The target is the C-terminal domain of a GreA/GreB transcription elongation factor from Prosthecobacter. Its binding site spans helices, strands and loops, and combines hydrophobic side chains with several acidic loop residues.

Target sequence: MNKILYYDRVHLRALQEAELPVDERELIIQIVPNYEADVLSGRISADAPLAKAVLHRRQGDVVTVRTRDQSIPMRILDVEKSRAAG

The starting design is a helical minibinder of 93 residues: DEELVERAEETDDPAAQEQVVEILREQARERAAESGRPEVFARLVERRLRPGPKAVIRALRLRPLLMGDAENPLDALMDALEPTPEELERAAQ

Each candidate makes one change to the best design so far and is compared with it. All structures and outcomes here come from a structural model, so they are plausible predictions that no experiment has checked.

## Candidate 1: Arg61Lys

Problem: Can one positive side chain replace another in binder helix 4, as in Arg61Lys?

Solution: The change is predicted to be severely damaging. Arg61 forms a salt bridge with target Glu24, whereas the lysine version cannot be placed reliably on the target. Lysine keeps the charge, so arginine's longer reach or broader hydrogen-bonding group may matter in this design.

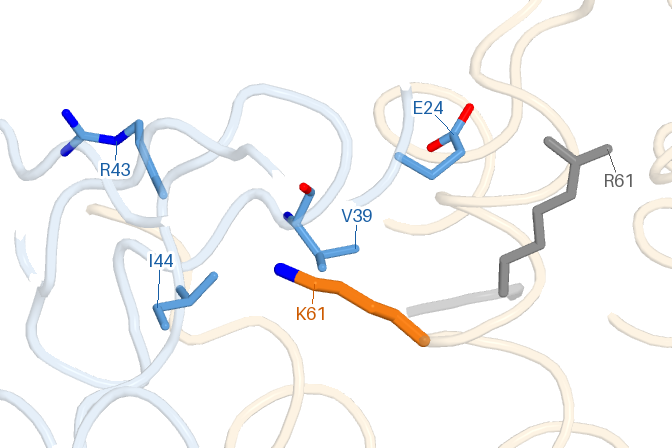
Arg61Lys laid onto the earlier pose, with the old side chain gray, the new one orange, and target Glu24, Val39, Arg43 and Ile44 blue. Only one of the repeated predictions is pictured each time, with dashes for its possible hydrogen bonds; the discussion ignores those that don't recur across predictions.

## Candidate 2: Asp69Gly

Problem: What happens when Asp69Gly removes a side chain from a binder loop?

Solution: Glycine is predicted to be tolerated. Asp69 rests against target Arg68 and hydrogen-bonds to its backbone, while Gly69 makes no lasting contact. Those interactions apparently contribute little, but removing them gains nothing, so Asp69 stays.

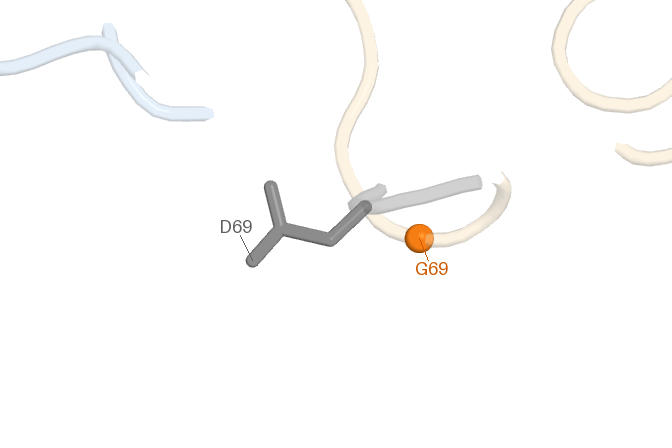
Asp69Gly, with the old binder laid onto the new pose and no target residue near enough to draw.

## Candidate 3: Ala55Tyr

Problem: How does the binder respond to Ala55Tyr, which adds an aromatic ring to helix 4?

Solution: The ring is predicted to be damaging. Like alanine, tyrosine only grazes target Leu40. Elsewhere, binder Met67 gains contact with target Val39, while binder Leu65 and Glu87 lose target Met74 and Tyr35, respectively. The bulk may shift the binder without adding useful packing of its own.

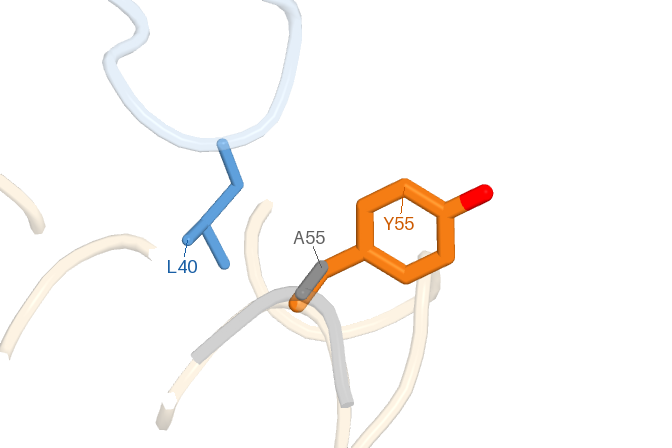
Ala55Tyr beside target Leu40.

## Candidate 4: Arg48Val

Problem: What follows from Arg48Val, which puts a short, branched side chain in binder helix 3?

Solution: This is predicted to be highly damaging. Arg48 lies against target Asp38, and with valine the model finds no dependable arrangement of the complex. A long, positive side chain probably suits this acidic neighbour better, and valine is also less favourable in helices.

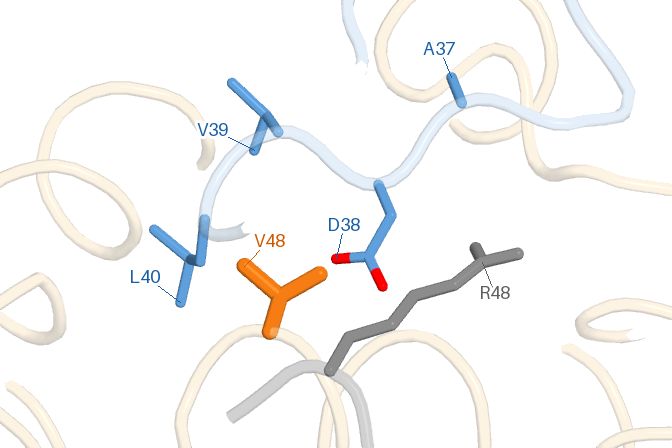
Arg48Val laid onto the earlier pose, with target Ala37, Asp38, Val39 and Leu40.

## Candidate 5: Leu65Tyr

Problem: Leu65Tyr makes a side chain in binder helix 4 larger and more polar. How does it fare?

Solution: Tyrosine is predicted to be damaging. Leu65 nestles among target Leu50, Val65, Ile72 and Met74, with a backbone-to-backbone hydrogen bond to Leu50. Tyr65 keeps that bond and the packing with target Val65 and Ile72, and adds contact with Thr67 and a hydrogen bond to Gln70. However, it stops packing against Leu50 and Met74, and binder Glu87 loses target Tyr35. The new polar contacts seem a poor trade for leucine's hydrophobic fit.

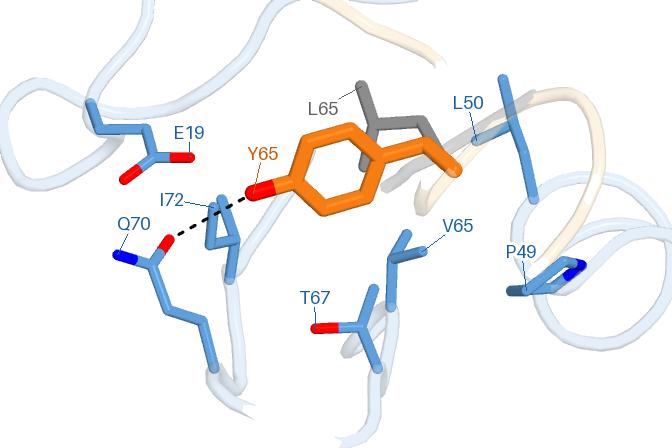
Leu65Tyr among target Leu50, Val65, Thr67, Gln70 and Ile72.

## Candidate 6: Arg48Asn

Problem: What does an uncharged, polar side chain do in binder helix 3, as in Arg48Asn?

Solution: It is predicted to be damaging, though less so than valine. Where arginine leans on target Asp38, asparagine only brushes Asp38 and Leu40. Binder Met67 picks up target Val39, and binder Glu87 loses target Tyr35. Polarity alone appears not to replace arginine's length and charge.

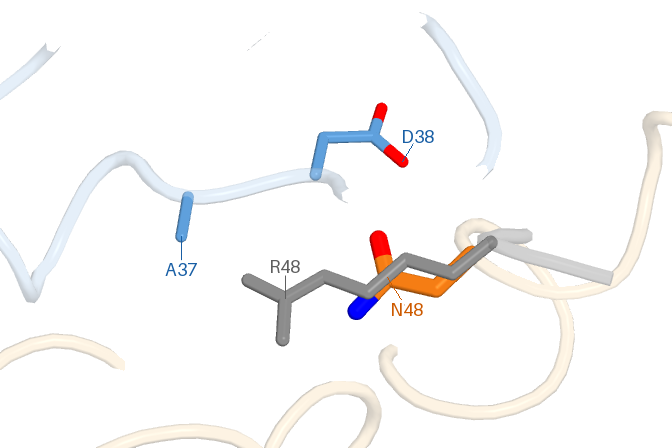
Arg48Asn near target Ala37 and Asp38.

## Candidate 7: Arg48Asp

Problem: What is the effect of reversing the charge at this binder position with Arg48Asp?

Solution: The reversal is predicted to be strongly damaging. Arginine's packing gives way to a negative charge close to target Asp38. Binder Leu65 also loses target Met74, although binder Met67 gains target Val39. Repulsion would explain why aspartate fares worse than the similarly sized asparagine, and Arg48 stays.

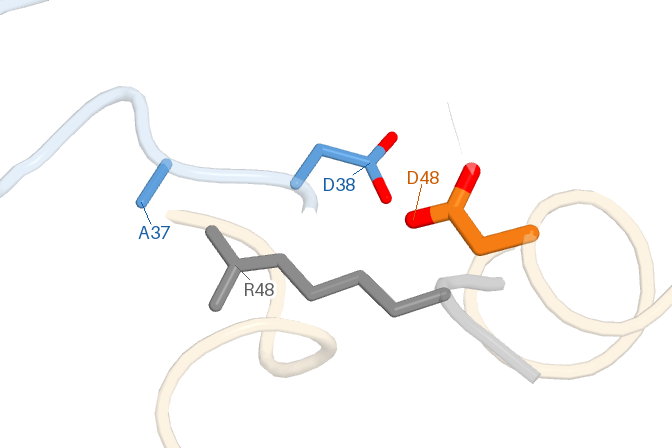
Arg48Asp near target Ala37 and Asp38.

## Candidate 8: Leu66Met

Problem: Does a longer, more flexible hydrophobic side chain suit binder helix 4, as in Leu66Met?

Solution: Methionine is predicted to be damaging. It keeps leucine's contact with target Val39 and also reaches Ile44, while binder Met67 joins it on Val39. Meanwhile, binder Leu65 and Glu87 lose target Met74 and Tyr35. The cost of ordering a flexible side chain may outweigh its added reach.

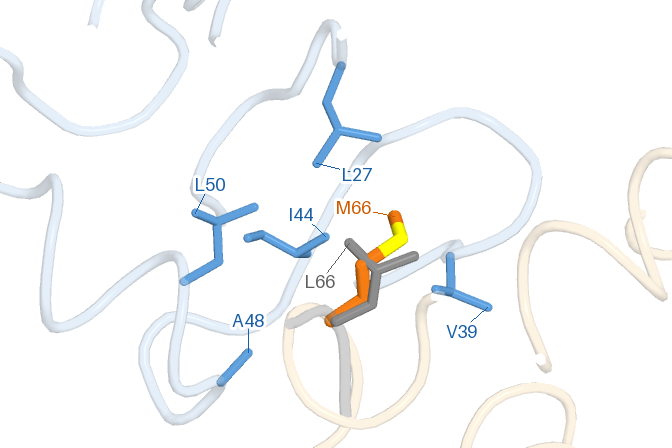
Leu66Met with target Leu27, Val39, Ile44, Ala48 and Leu50.

## Candidate 9: Ala70Glu

Problem: What comes of adding a negative charge to a binder loop with Ala70Glu?

Solution: The charge is predicted to be tolerated, without benefit, so Ala70 stays. Alanine skims target Arg68, and glutamate forms no stable contact despite its opposite charge. Binder Leu65 loses target Met74 here too, which suggests that this loss alone does not explain the damage in other candidates.

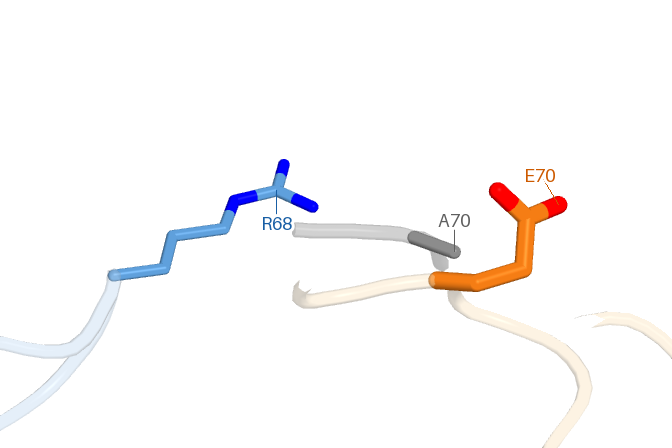
Ala70Glu beside target Arg68.

## Candidate 10: Thr84Glu

Problem: How does Thr84Glu, in the loop between binder helices 5 and 6, affect the design?

Solution: Its effect is predicted to be neutral, and it is not kept. Both threonine and glutamate lie against target Tyr35, although binder Glu87 loses its contact with that ring. This part of the target seems undemanding about its partners.

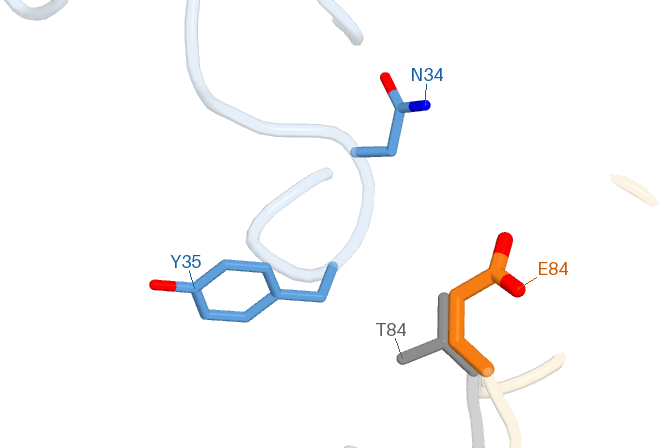
Thr84Glu with target Asn34 and Tyr35.

## Candidate 11: Arg58Tyr

Problem: What happens when Arg58Tyr exchanges a charge for a ring in binder helix 4?

Solution: The exchange is predicted to be severely damaging. Arg58 lies along target Glu24, forms a salt bridge with it and hydrogen-bonds to the backbone of target Glu26. With tyrosine, the binder's placement becomes uncertain, probably because a neutral ring cannot supply the same combination of charge and hydrogen-bond donors.

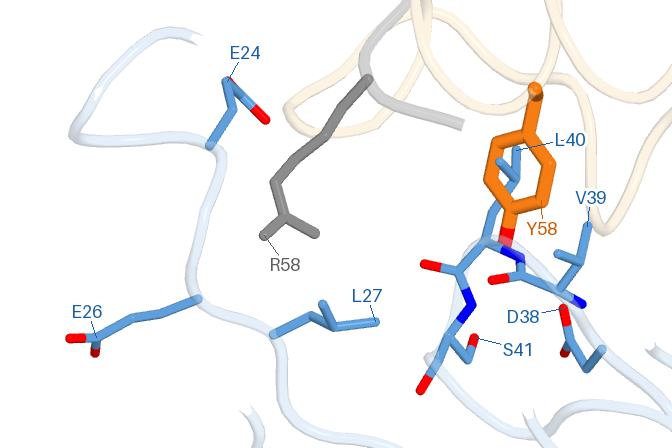
Arg58Tyr laid onto the earlier pose, with target residues including Glu24, Glu26 and Leu27.

## Candidate 12: Glu86Ile

Problem: Glu86Ile makes a position in binder helix 6 hydrophobic. What is the result?

Solution: Isoleucine is predicted to be tolerated, but brings no gain and is not carried forward. Glu86 has only a glancing contact with target Tyr35, and Ile86 has no consistent partner, so little seems at stake. Binder Met67 gains contact with target Val39 without evident benefit.

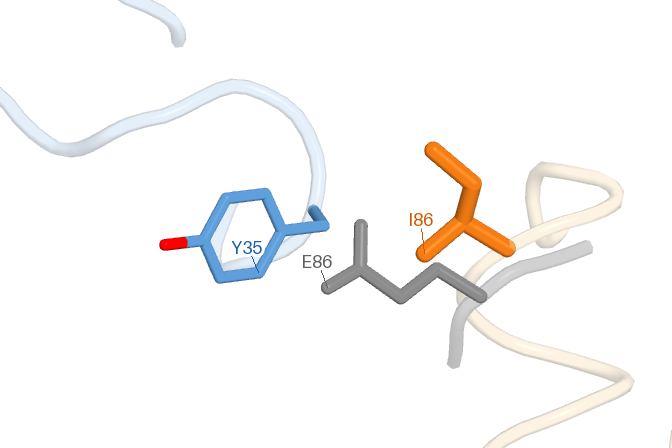
Glu86Ile near target Tyr35.

## Candidate 13: Leu81Ala

Problem: What does shortening a side chain in binder helix 5 with Leu81Ala do?

Solution: The shortening is predicted to be damaging. Leu81 sits against target Leu40, while alanine has no lasting contact. Binder Val56 now meets Leu40, and binder Leu65 loses target Met74. The substitute contact apparently does not make up for leucine's hydrophobic cover.

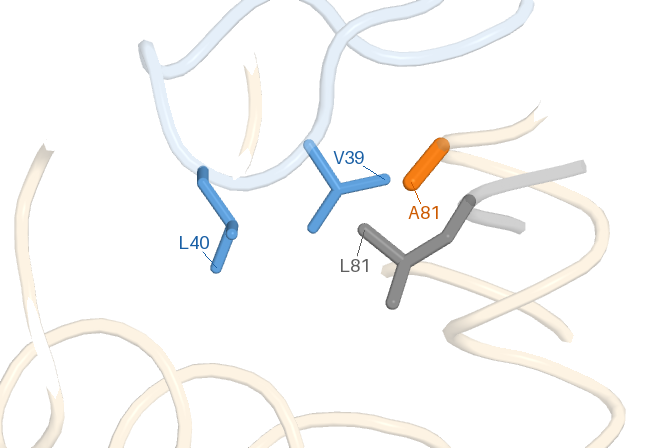
Leu81Ala with target Val39 and Leu40.

## Candidate 14: Pro64Gln

Problem: How does binder helix 4 take Pro64Gln, which replaces a rigid ring with a flexible, polar side chain?

Solution: Glutamine is predicted to be highly damaging. Pro64 rests on target Thr67, whereas the candidate has no reliable position on the target. One small contact hardly explains so large an effect. Proline may hold the backbone in a shape that presents neighbouring Leu65 to the target.

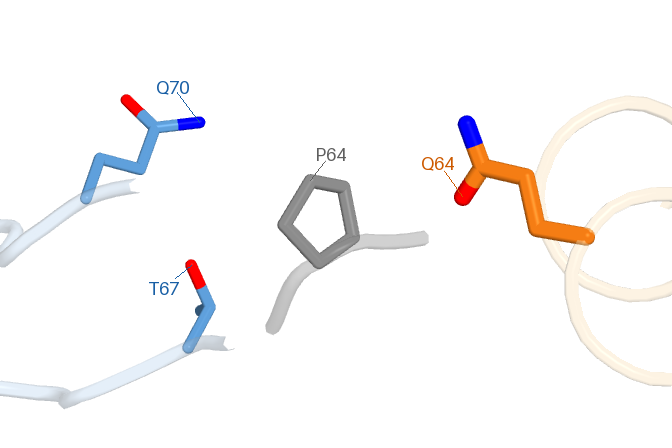
Pro64Gln laid onto the earlier pose, with target Thr67 and Gln70.

## Candidate 15: Met67Phe

Problem: What follows when Met67Phe puts an aromatic side chain in binder helix 4?

Solution: The change is predicted to be strongly advantageous, and this becomes the best design so far. Met67 only grazes target Val39, Ala48 and Pro49, and Phe67 grazes just Pro49, so its own contacts do not explain the gain. Nearby, binder Pro64 moves from target Thr67 to Gln70 and Ile72, while binder Asp69 gains Thr67. The stiffer side chain may settle this stretch of the binder into a better fit.

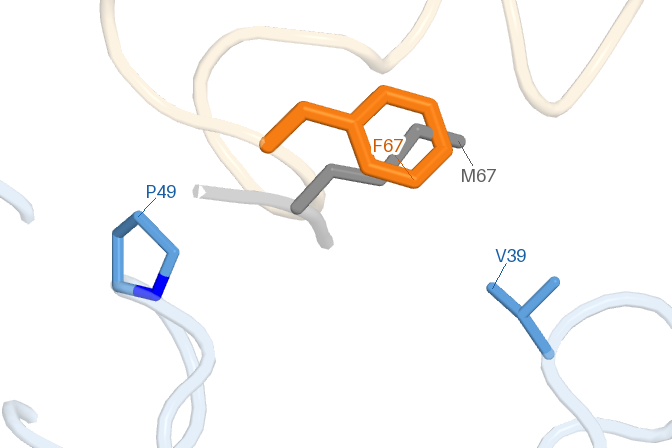
Met67Phe with target Val39 and Pro49.

## Candidate 16: Glu87Tyr

Problem: With Phe67 in place, what does Glu87Tyr do in binder helix 6?

Solution: It is predicted to be tolerated, with no advantage, so Glu87 stays. Glutamate lies against target Tyr35, whereas tyrosine merely brushes it. Binder Arg48 gains packing with target Asp38 and a hydrogen bond to the backbone of target Ala37. These shifts may offset each other or simply matter little.

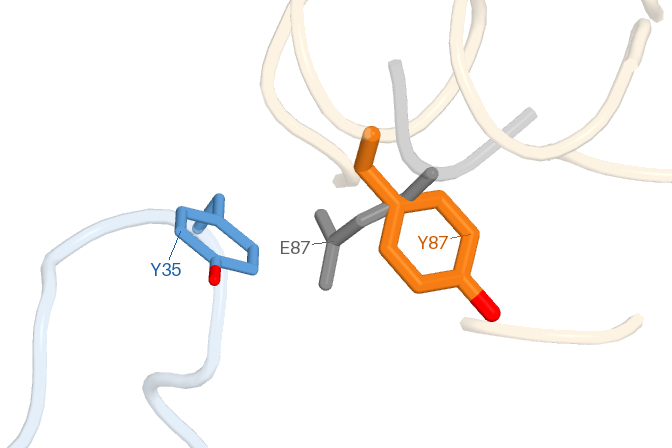
Glu87Tyr beside target Tyr35.

## Candidate 17: Arg61Lys

Problem: How does Arg61Lys fare in binder helix 4 when the design carries Phe67?

Solution: Here lysine is predicted to be advantageous, and it is kept. Arg61 lies against target Glu24 and forms a salt bridge with it. Lys61 preserves both interactions, adding contact with target Pro21 and a salt bridge to target Asp23. Only Met67Phe separates this candidate from the first, so Phe67 presumably positions the helix where lysine can reach both acids.

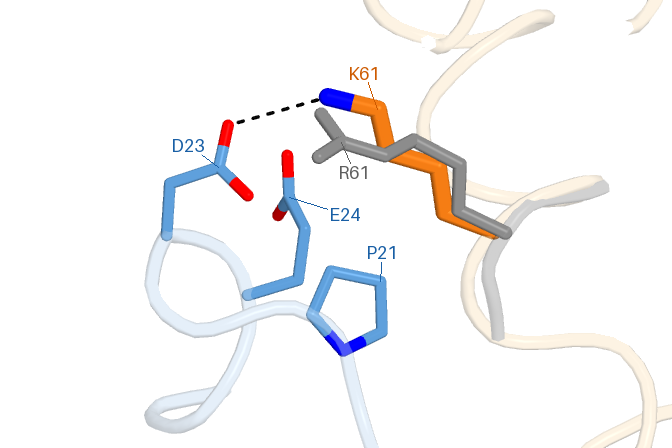
Arg61Lys with target Pro21, Asp23 and Glu24.

## What the target wants

The best design overall carries Arg61Lys/Met67Phe, a pair predicted to be strongly advantageous over the start, and its interface is modelled with confidence.

Final sequence: DEELVERAEETDDPAAQEQVVEILREQARERAAESGRPEVFARLVERRLRPGPKAVIRALKLRPLLFGDAENPLDALMDALEPTPEELERAAQ

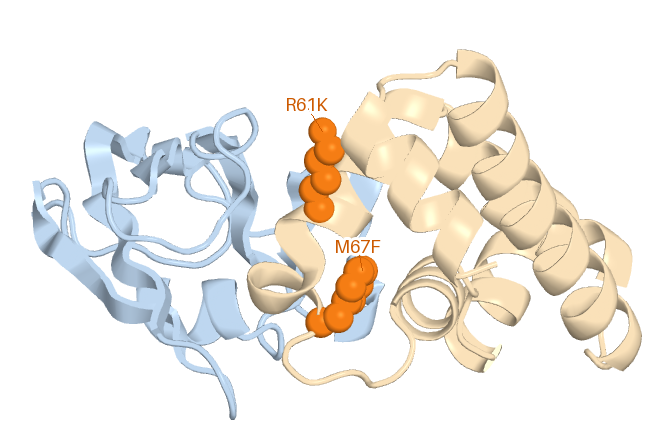
The final complex, with the target pale blue, the binder pale orange and the Arg61Lys/Met67Phe side chains as orange spheres.

The predictions favor an interface built on binder helix 4, with positive charges facing the target's acidic loop. Binder Arg58 engages target Glu24 and the backbone of Glu26. At position 61, lysine is preferred alongside Phe67, but arginine alongside Met67, so a change rejected in one setting can help in another.

They also favor leucines on the hydrophobic surface. Binder Leu65 fits among target Leu50, Val65, Ile72 and Met74, while binder Leu66 and Leu81 cover target Val39 and Leu40. Binder Pro51 and Leu62 also touch the target, though neither is varied. Binder Pro64 and Phe67 seem to shape the fit. Binder Arg48 is preferred to every replacement tried, although its contact with target Asp38 is not a steady feature of the final complex.

The changes tried at binder positions 69, 70, 84, 86 and 87 make little difference. The predictions argue against short or acidic side chains at 48, tyrosine at 55, 58 or 65, glutamine at 64, methionine at 66 and alanine at 81.